# A nanobody interface with a halobacterial ArsR family regulator

The target was an ArsR family transcriptional regulator from Halobacteria.

Target sequence: MSETDTGAADAGPFAEQQRLFTLLSQDTRHLIIQELLGHPAHLMSLAELEYMTGKSQAAIKDQLETLIDAGLLARYTYDPSEGTRDLPSQFYGFTEQGVEVLHDYKYLRGLPVARALYENTRKTEKIERHESAPRPELPDGVADALEFDEPDLDAVDGGTNR

Starting nanobody, numbered sequentially along the chain: QVQLVESGGGLVQAGGSLRLSCAASGFISSNYVMWWYRQAPGKEREWVAAIRGINGRTWYADSVKGRFTISRDNAKNTVYLQMNSLKPEDTAVYYCNVQNYPSGRAGKNYWGQGTQVTVSA

Computed backbone of the complex, before any changes:
Amino acid sequence: MSETDTGAADAGPFAEQQRLFTLLSQDTRHLIIQELLGHPAHLMSLAELEYMTGKSQAAIKDQLETLIDAGLLARYTYDPSEGTRDLPSQFYGFTEQGVEVLHDYKYLRGLPVARALYENTRKTEKIERHESAPRPELPDGVADALEFDEPDLDAVDGGTNR
Amino acid sequence: QVQLVESGGGLVQAGGSLRLSCAASGFISSNYVMWWYRQAPGKEREWVAAIRGINGRTWYADSVKGRFTISRDNAKNTVYLQMNSLKPEDTAVYYCNVQNYPSGRAGKNYWGQGTQVTVSA
């Protein structure tokens, strides 16, 4: 009796918030989330994440595991690319829980900025190939939550003299 | 839904030419990437060429540079692969893929059924 009453009633509304801020604020996890928000498919291979975040492969794998165990990300496999030379078949992206958390904590307001930052990063030929490679469709709930009014990149860059 | 239909494959002698077409039906945003892939029997699928719809930028695999040219006709939602100086090692099923990036939406991809290209010695 007391355990259920104490645990549920005493978990204050800010305990969950603080846990999520701690989870989302670690440097590498934050960069992973930022790059996923900016990516045009919102699904990135391990090679794409390593390049775009500038973090070691080991650090990326550790932090992806943490985010997956927390239910914010999932691994998505694209079966038609299995066995294809020089194409990724495994990708990382948000879950429905993940986009709900990002929405509740106002991260999704940053989608246009994250997209612009992603598009302005110089990419190697390998990363351009991975970016353009076919990949799974996100669940409808996730895809809908990530919808936004995309800025005209030419207007952001090309029209100003200063 | 988007459907892709490849055409233009066939049998040709080494040194010959073929022009492949990939016609898309349904909605394709201006910000797409269209790919040609190929797969020979018993081998892994490999990319051949790509074109980005919004700015016309192209990419080619090293094995086809100088011989193949990808181009687009946005009015017809069609992408072409002009294949010149064909070699027996170009023999494969050629697949069209489009990665469609609607503005402010998650990208989706679609595959065609493929068209056979056979280059005889």

All structures and outcomes here came from computation, and no affinity was measured.

## The loop around target Pro134

The first design carried p.Asn97Thr in the binder's CDR3, where asparagine had rested against target Pro134. Predicted binding was essentially unchanged, and the parent sequence was kept. Threonine found no lasting partner and the binder shifted, with its Asn31 gaining a hydrogen bond to target Glu150 while packing against Ser132 was lost. These changes may have offset each other.

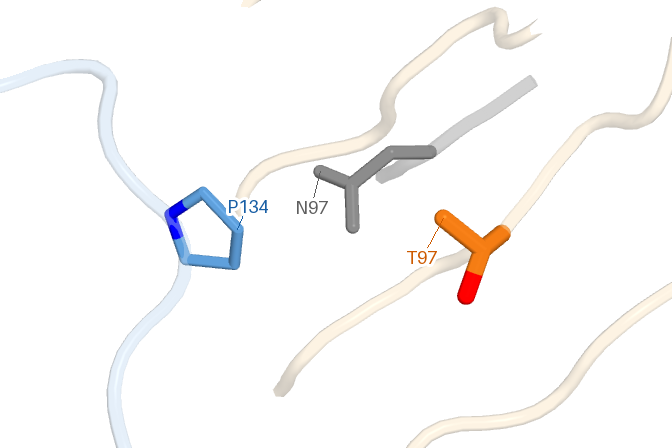
The p.Asn97Thr edit beside target Pro134, with the old side chain gray, the new one orange and target residues blue. These views use one predicted model apiece and draw its polar contacts as dashes; the discussion ignores those that don't recur across predictions.

Further along CDR3, p.Asn109Leu replaced a residue that hydrogen-bonded to target Tyr78 and the backbone of Arg135. This was expected to hurt greatly, and was dropped. The complex could no longer be modelled reliably. A branched hydrocarbon side chain probably fitted poorly among these polar groups.

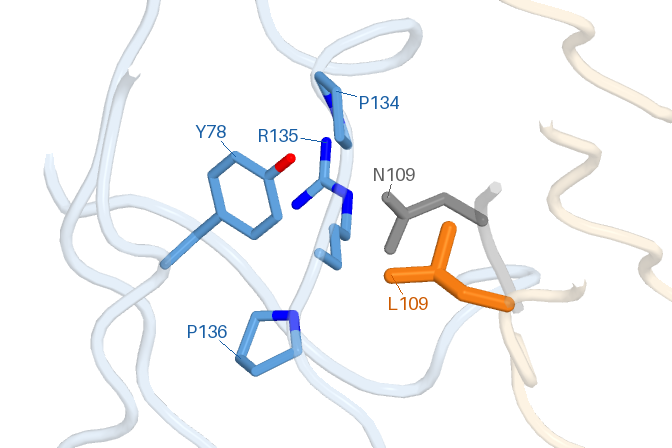
The p.Asn109Leu edit with target Tyr78, Pro134, Arg135 and Pro136.

## Target Ser132 and the acidic loop around Phe148

Binder Ser103, in CDR3, only grazed target Phe148 and Glu150. Its replacement, p.Ser103Arg, was expected to help, and entered the parent sequence. Arginine lay against target Glu147 and formed a salt bridge with it, although binder Arg52 lost its bridge to Glu131. A long, positive side chain plausibly suited this acidic loop.

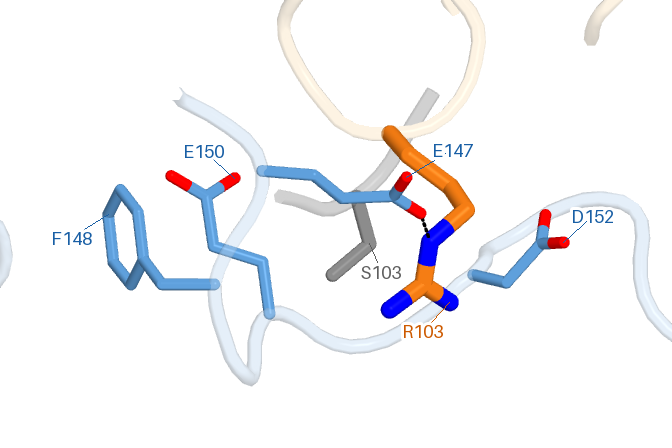
The p.Ser103Arg edit with target Glu147, Phe148, Glu150 and Asp152.

In CDR1, p.Val33Asn altered a residue packed against target Ser132. This edit was also expected to help and was carried forward. Asparagine kept that contact while the binder moved, bringing its Arg52 into a salt bridge with target Glu128 and its Tyr37 back against Pro134. The benefit may have come from this repositioning.

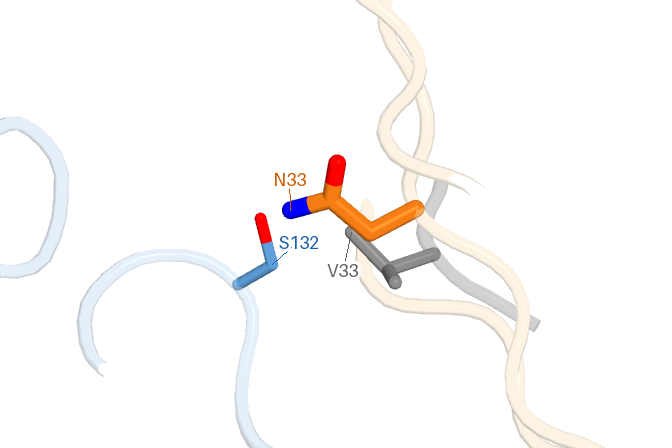
The p.Val33Asn edit beside target Ser132.

The next design combined p.Asn33Gly and p.Arg103Lys. Binder Asn33 touched target Ser132, while Arg103 now bridged target Glu119 and Glu150 and lay against the like-charged Arg115. Together, the edits were expected to hurt severely, and both were discarded. Glycine had no stable contact, and lysine merely brushed Glu150. With both sites weakened, neither edit could be blamed alone.

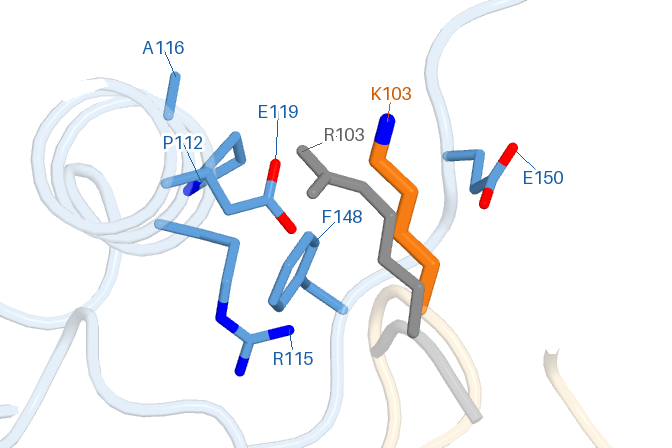
The p.Arg103Lys edit with target Pro112, Arg115, Ala116, Glu119, Phe148 and Glu150.

A reversion, p.Arg103Ser, removed the same arginine from target Arg115, Glu119 and Glu150. It was expected to hurt, so arginine stayed. Serine hydrogen-bonded to Glu150 but did not reach the helix bearing Arg115 and Glu119, and binder Arg105 lost a salt bridge to target Asp149. The site appeared to reward a larger side chain.

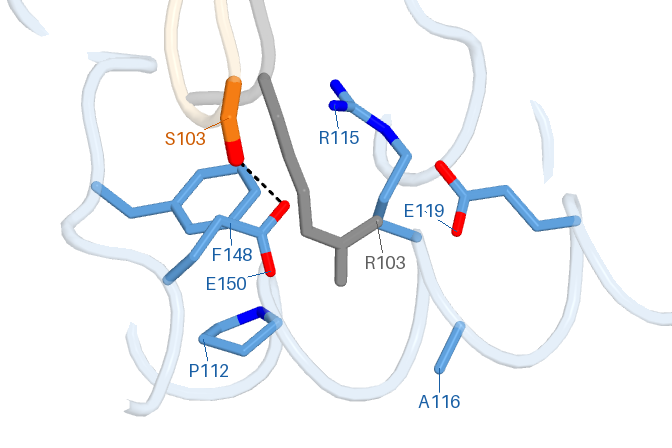
The p.Arg103Ser edit with target Pro112, Arg115, Ala116, Glu119, Phe148 and Glu150.

Two CDR3 edits followed together, p.Ala106Pro and p.Asn109Ala. The old alanine had skimmed target Ala143, and the asparagine had hydrogen-bonded to the backbone of target Arg135 and, through its own backbone, to Glu137. The pair was expected to hurt and was set aside. The binder shifted, with Pro106 against target Ala41 and Arg135 and Ala109 only just reaching Tyr78. Either the stiffer loop or the missing hydrogen bonds could have been responsible.

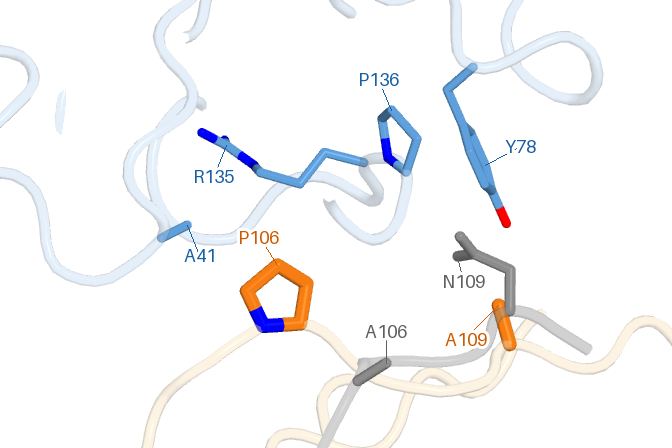
The p.Ala106Pro and p.Asn109Ala edits with target Ala41, Tyr78, Arg135 and Pro136, the old binder laid onto the new pose.

With p.Arg103Tyr, an aromatic ring replaced the arginine that bridged target Glu119 and Glu150 beside Arg115. This was expected to help, and the design became the parent sequence. Tyrosine lay against target Arg115, Phe148, Asp149 and Glu150, and binder Asn33 gained a hydrogen bond to Ser132. Salt bridges thus seemed dispensable here: the ring probably supplied broad contact without repelling Arg115.

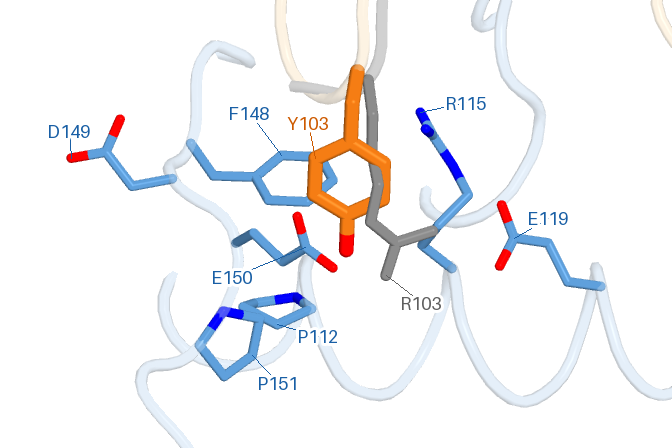
The p.Arg103Tyr edit with target Pro112, Arg115, Glu119, Phe148, Asp149, Glu150 and Pro151.

## Target Glu137 and the helix bearing Glu128

Binder Lys108, in CDR3, made only glancing contact with target Glu137. The p.Lys108Gln edit was expected to hurt greatly and was not retained. Glutamine had no persistent partner. So faint a contact did not explain the size of the effect, though longer-range attraction to the acidic target may have mattered.

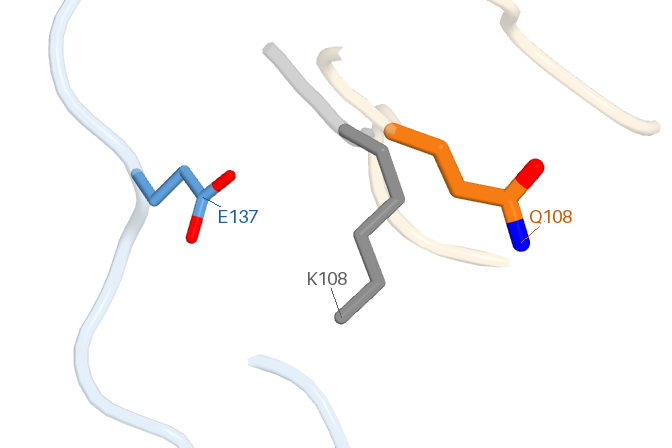
The p.Lys108Gln edit near target Glu137.

Another design paired p.Arg57Asn in CDR2 with p.Asn109Ser. Binder Arg57 had lain against target Glu125 and formed a salt bridge with Glu128, while the backbone of Asn109 hydrogen-bonded to Glu137. This combination was expected to hurt, and the parent sequence stood. Asn57 offered Glu128 a neutral hydrogen bond, Ser109 scarcely met Arg135 and Glu137, and binder Trp111 lost its hydrogen bond to target Tyr78. This design alone could not separate the edits.

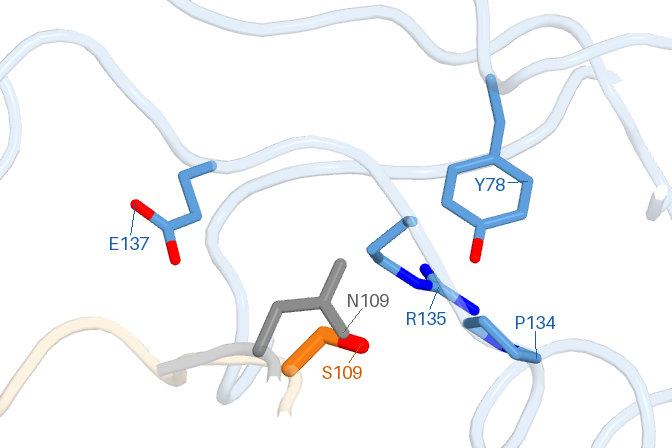
The p.Asn109Ser edit with target Tyr78, Pro134, Arg135 and Glu137.

The lysine at the edge of target Glu137 was next exchanged through p.Lys108Arg. This was expected to make no real difference, so lysine remained. Arginine lightly touched target Glu137 and Asp140. Set beside the glutamine result, this suggested that positive charge mattered more than exact shape.

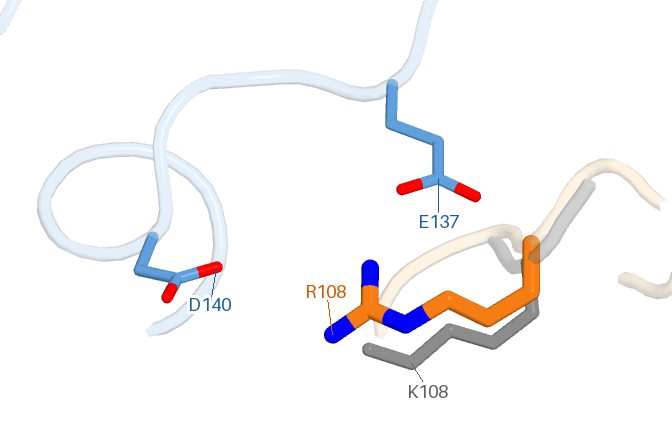
The p.Lys108Arg edit with target Glu137 and Asp140.

Tried alone, p.Asn109Ser again changed the residue whose backbone bonded to target Glu137. The predicted effect was neutral, and asparagine was kept. Serine preserved that bond, although binder Trp111 again lost its bond to target Tyr78. A small polar residue therefore seemed acceptable, pointing to p.Arg57Asn and its lost salt bridge as the likelier cost in the earlier pair.

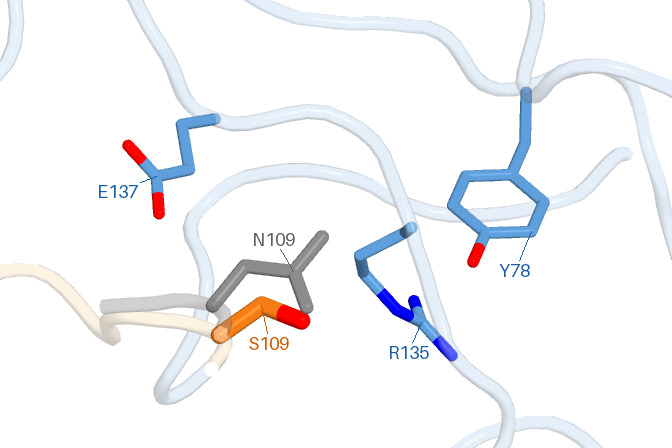
The p.Asn109Ser edit with target Tyr78, Arg135 and Glu137.

## The helix face and the loop around target Pro40

Back in CDR1, p.Asn33Ile replaced the asparagine that touched and hydrogen-bonded to target Ser132. The edit was expected to hurt badly and was abandoned. No dependable arrangement of the complex emerged. Since valine had been accommodated in the starting design, isoleucine's extra bulk may have mattered as well as the missing hydrogen bond.

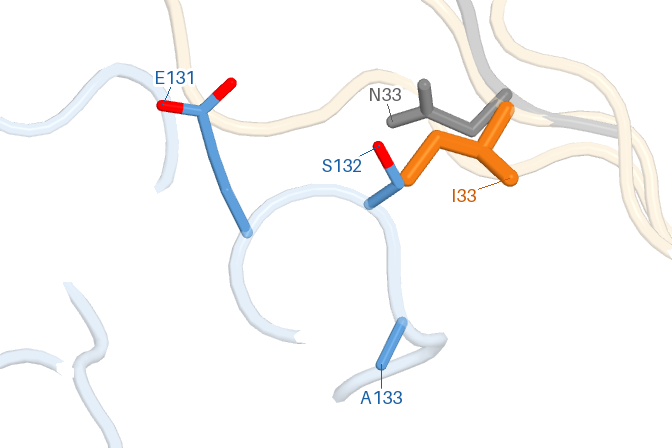
The p.Asn33Ile edit with target Glu131, Ser132 and Ala133, the variant laid onto the earlier design's pose.

The CDR3 edit p.Tyr101Gly removed a ring that rested on target Pro40 and Ala41. It was expected to hurt, and tyrosine was retained. Glycine held no steady contact, and binder Asn33 and Arg105 lost hydrogen bonds to target Ser132 and Phe148, respectively. The ring probably both covered this nonpolar patch and steadied the binder.

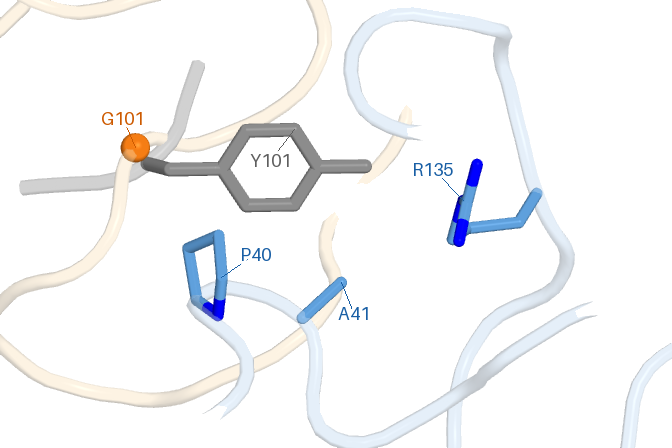
The p.Tyr101Gly edit with target Pro40, Ala41 and Arg135.

Also in CDR3, p.Asn100Asp was combined with p.Gly107Ala. Binder Asn100 had no regular partner on the target, and Gly107 only brushed Glu137. The two were expected to help, and both joined the parent sequence. Asp100 still made no stable contact, but Ala107 settled against target Ala41, and binder Tyr101 gained hydrogen bonds to Arg135 and the backbone of Glu131. Added packing or a better-ordered loop could explain the gain, but neither edit was tested alone.

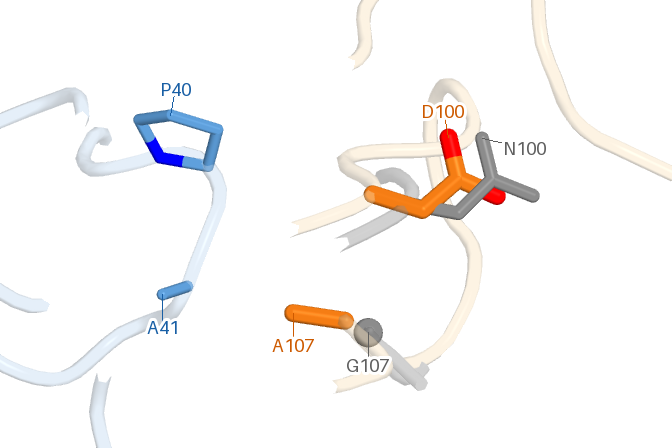
The p.Gly107Ala and p.Asn100Asp edits with target Pro40 and Ala41.

In CDR2, p.Arg57Trp replaced the arginine lying against target Glu125 and paired with Glu128. This was expected to hurt severely and was rejected. The binder could not be placed with confidence. As with asparagine, the positive charge was gone, and a bulky ring probably suited the glutamates even less.

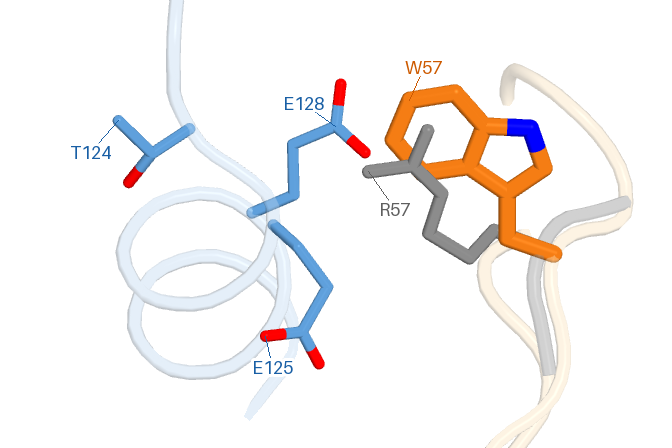
The p.Arg57Trp edit with target Thr124, Glu125 and Glu128, the variant laid onto the earlier design's pose.

## The interface as a whole

The best design carried p.Val33Asn, p.Asn100Asp, p.Ser103Tyr and p.Gly107Ala. It was predicted to bind far better than the starting nanobody, with a confidently modelled interface.

Final sequence: QVQLVESGGGLVQAGGSLRLSCAASGFISSNYNMWWYRQAPGKEREWVAAIRGINGRTWYADSVKGRFTISRDNAKNTVYLQMNSLKPEDTAVYYCNVQDYPYGRAAKNYWGQGTQVTVSA

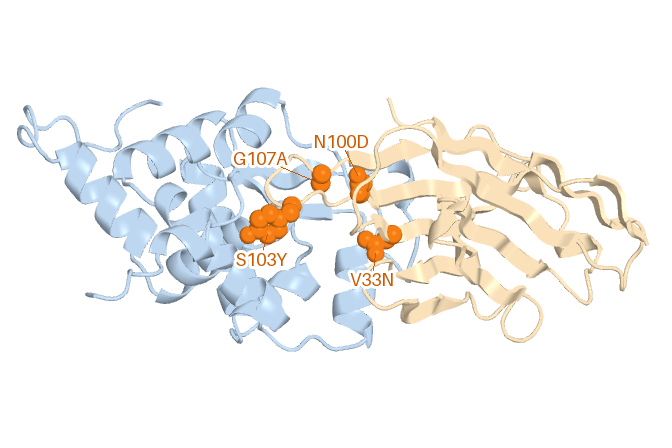
The final complex, with the target pale blue, the binder pale orange and side chains differing from the start as orange spheres.

The predictions favored positive binder residues facing the target's acidic patches: arginine at 57 opposite Glu125 and Glu128, and lysine or arginine at 108 near Glu137. They favored tyrosine at 101 over target Pro40 and Ala41, and at 103 against Phe148 and Glu150, where it outdid both arginine and serine. Compact polar residues suited binder position 33 (asparagine, beside target Ser132) and position 109 (asparagine or serine, near Tyr78 and Glu137). Asp100 and Ala107 were supported only as a pair.

Binder Trp35, Arg52, Trp59 and Arg105 also carried the modelled interface, the tryptophans around target Arg129 and Ser132 and the arginines in salt bridges, but were never edited. The predictions argued against removing the charge at binder positions 57 or 108, stripping the ring from 101, or placing isoleucine at 33 or leucine at 109.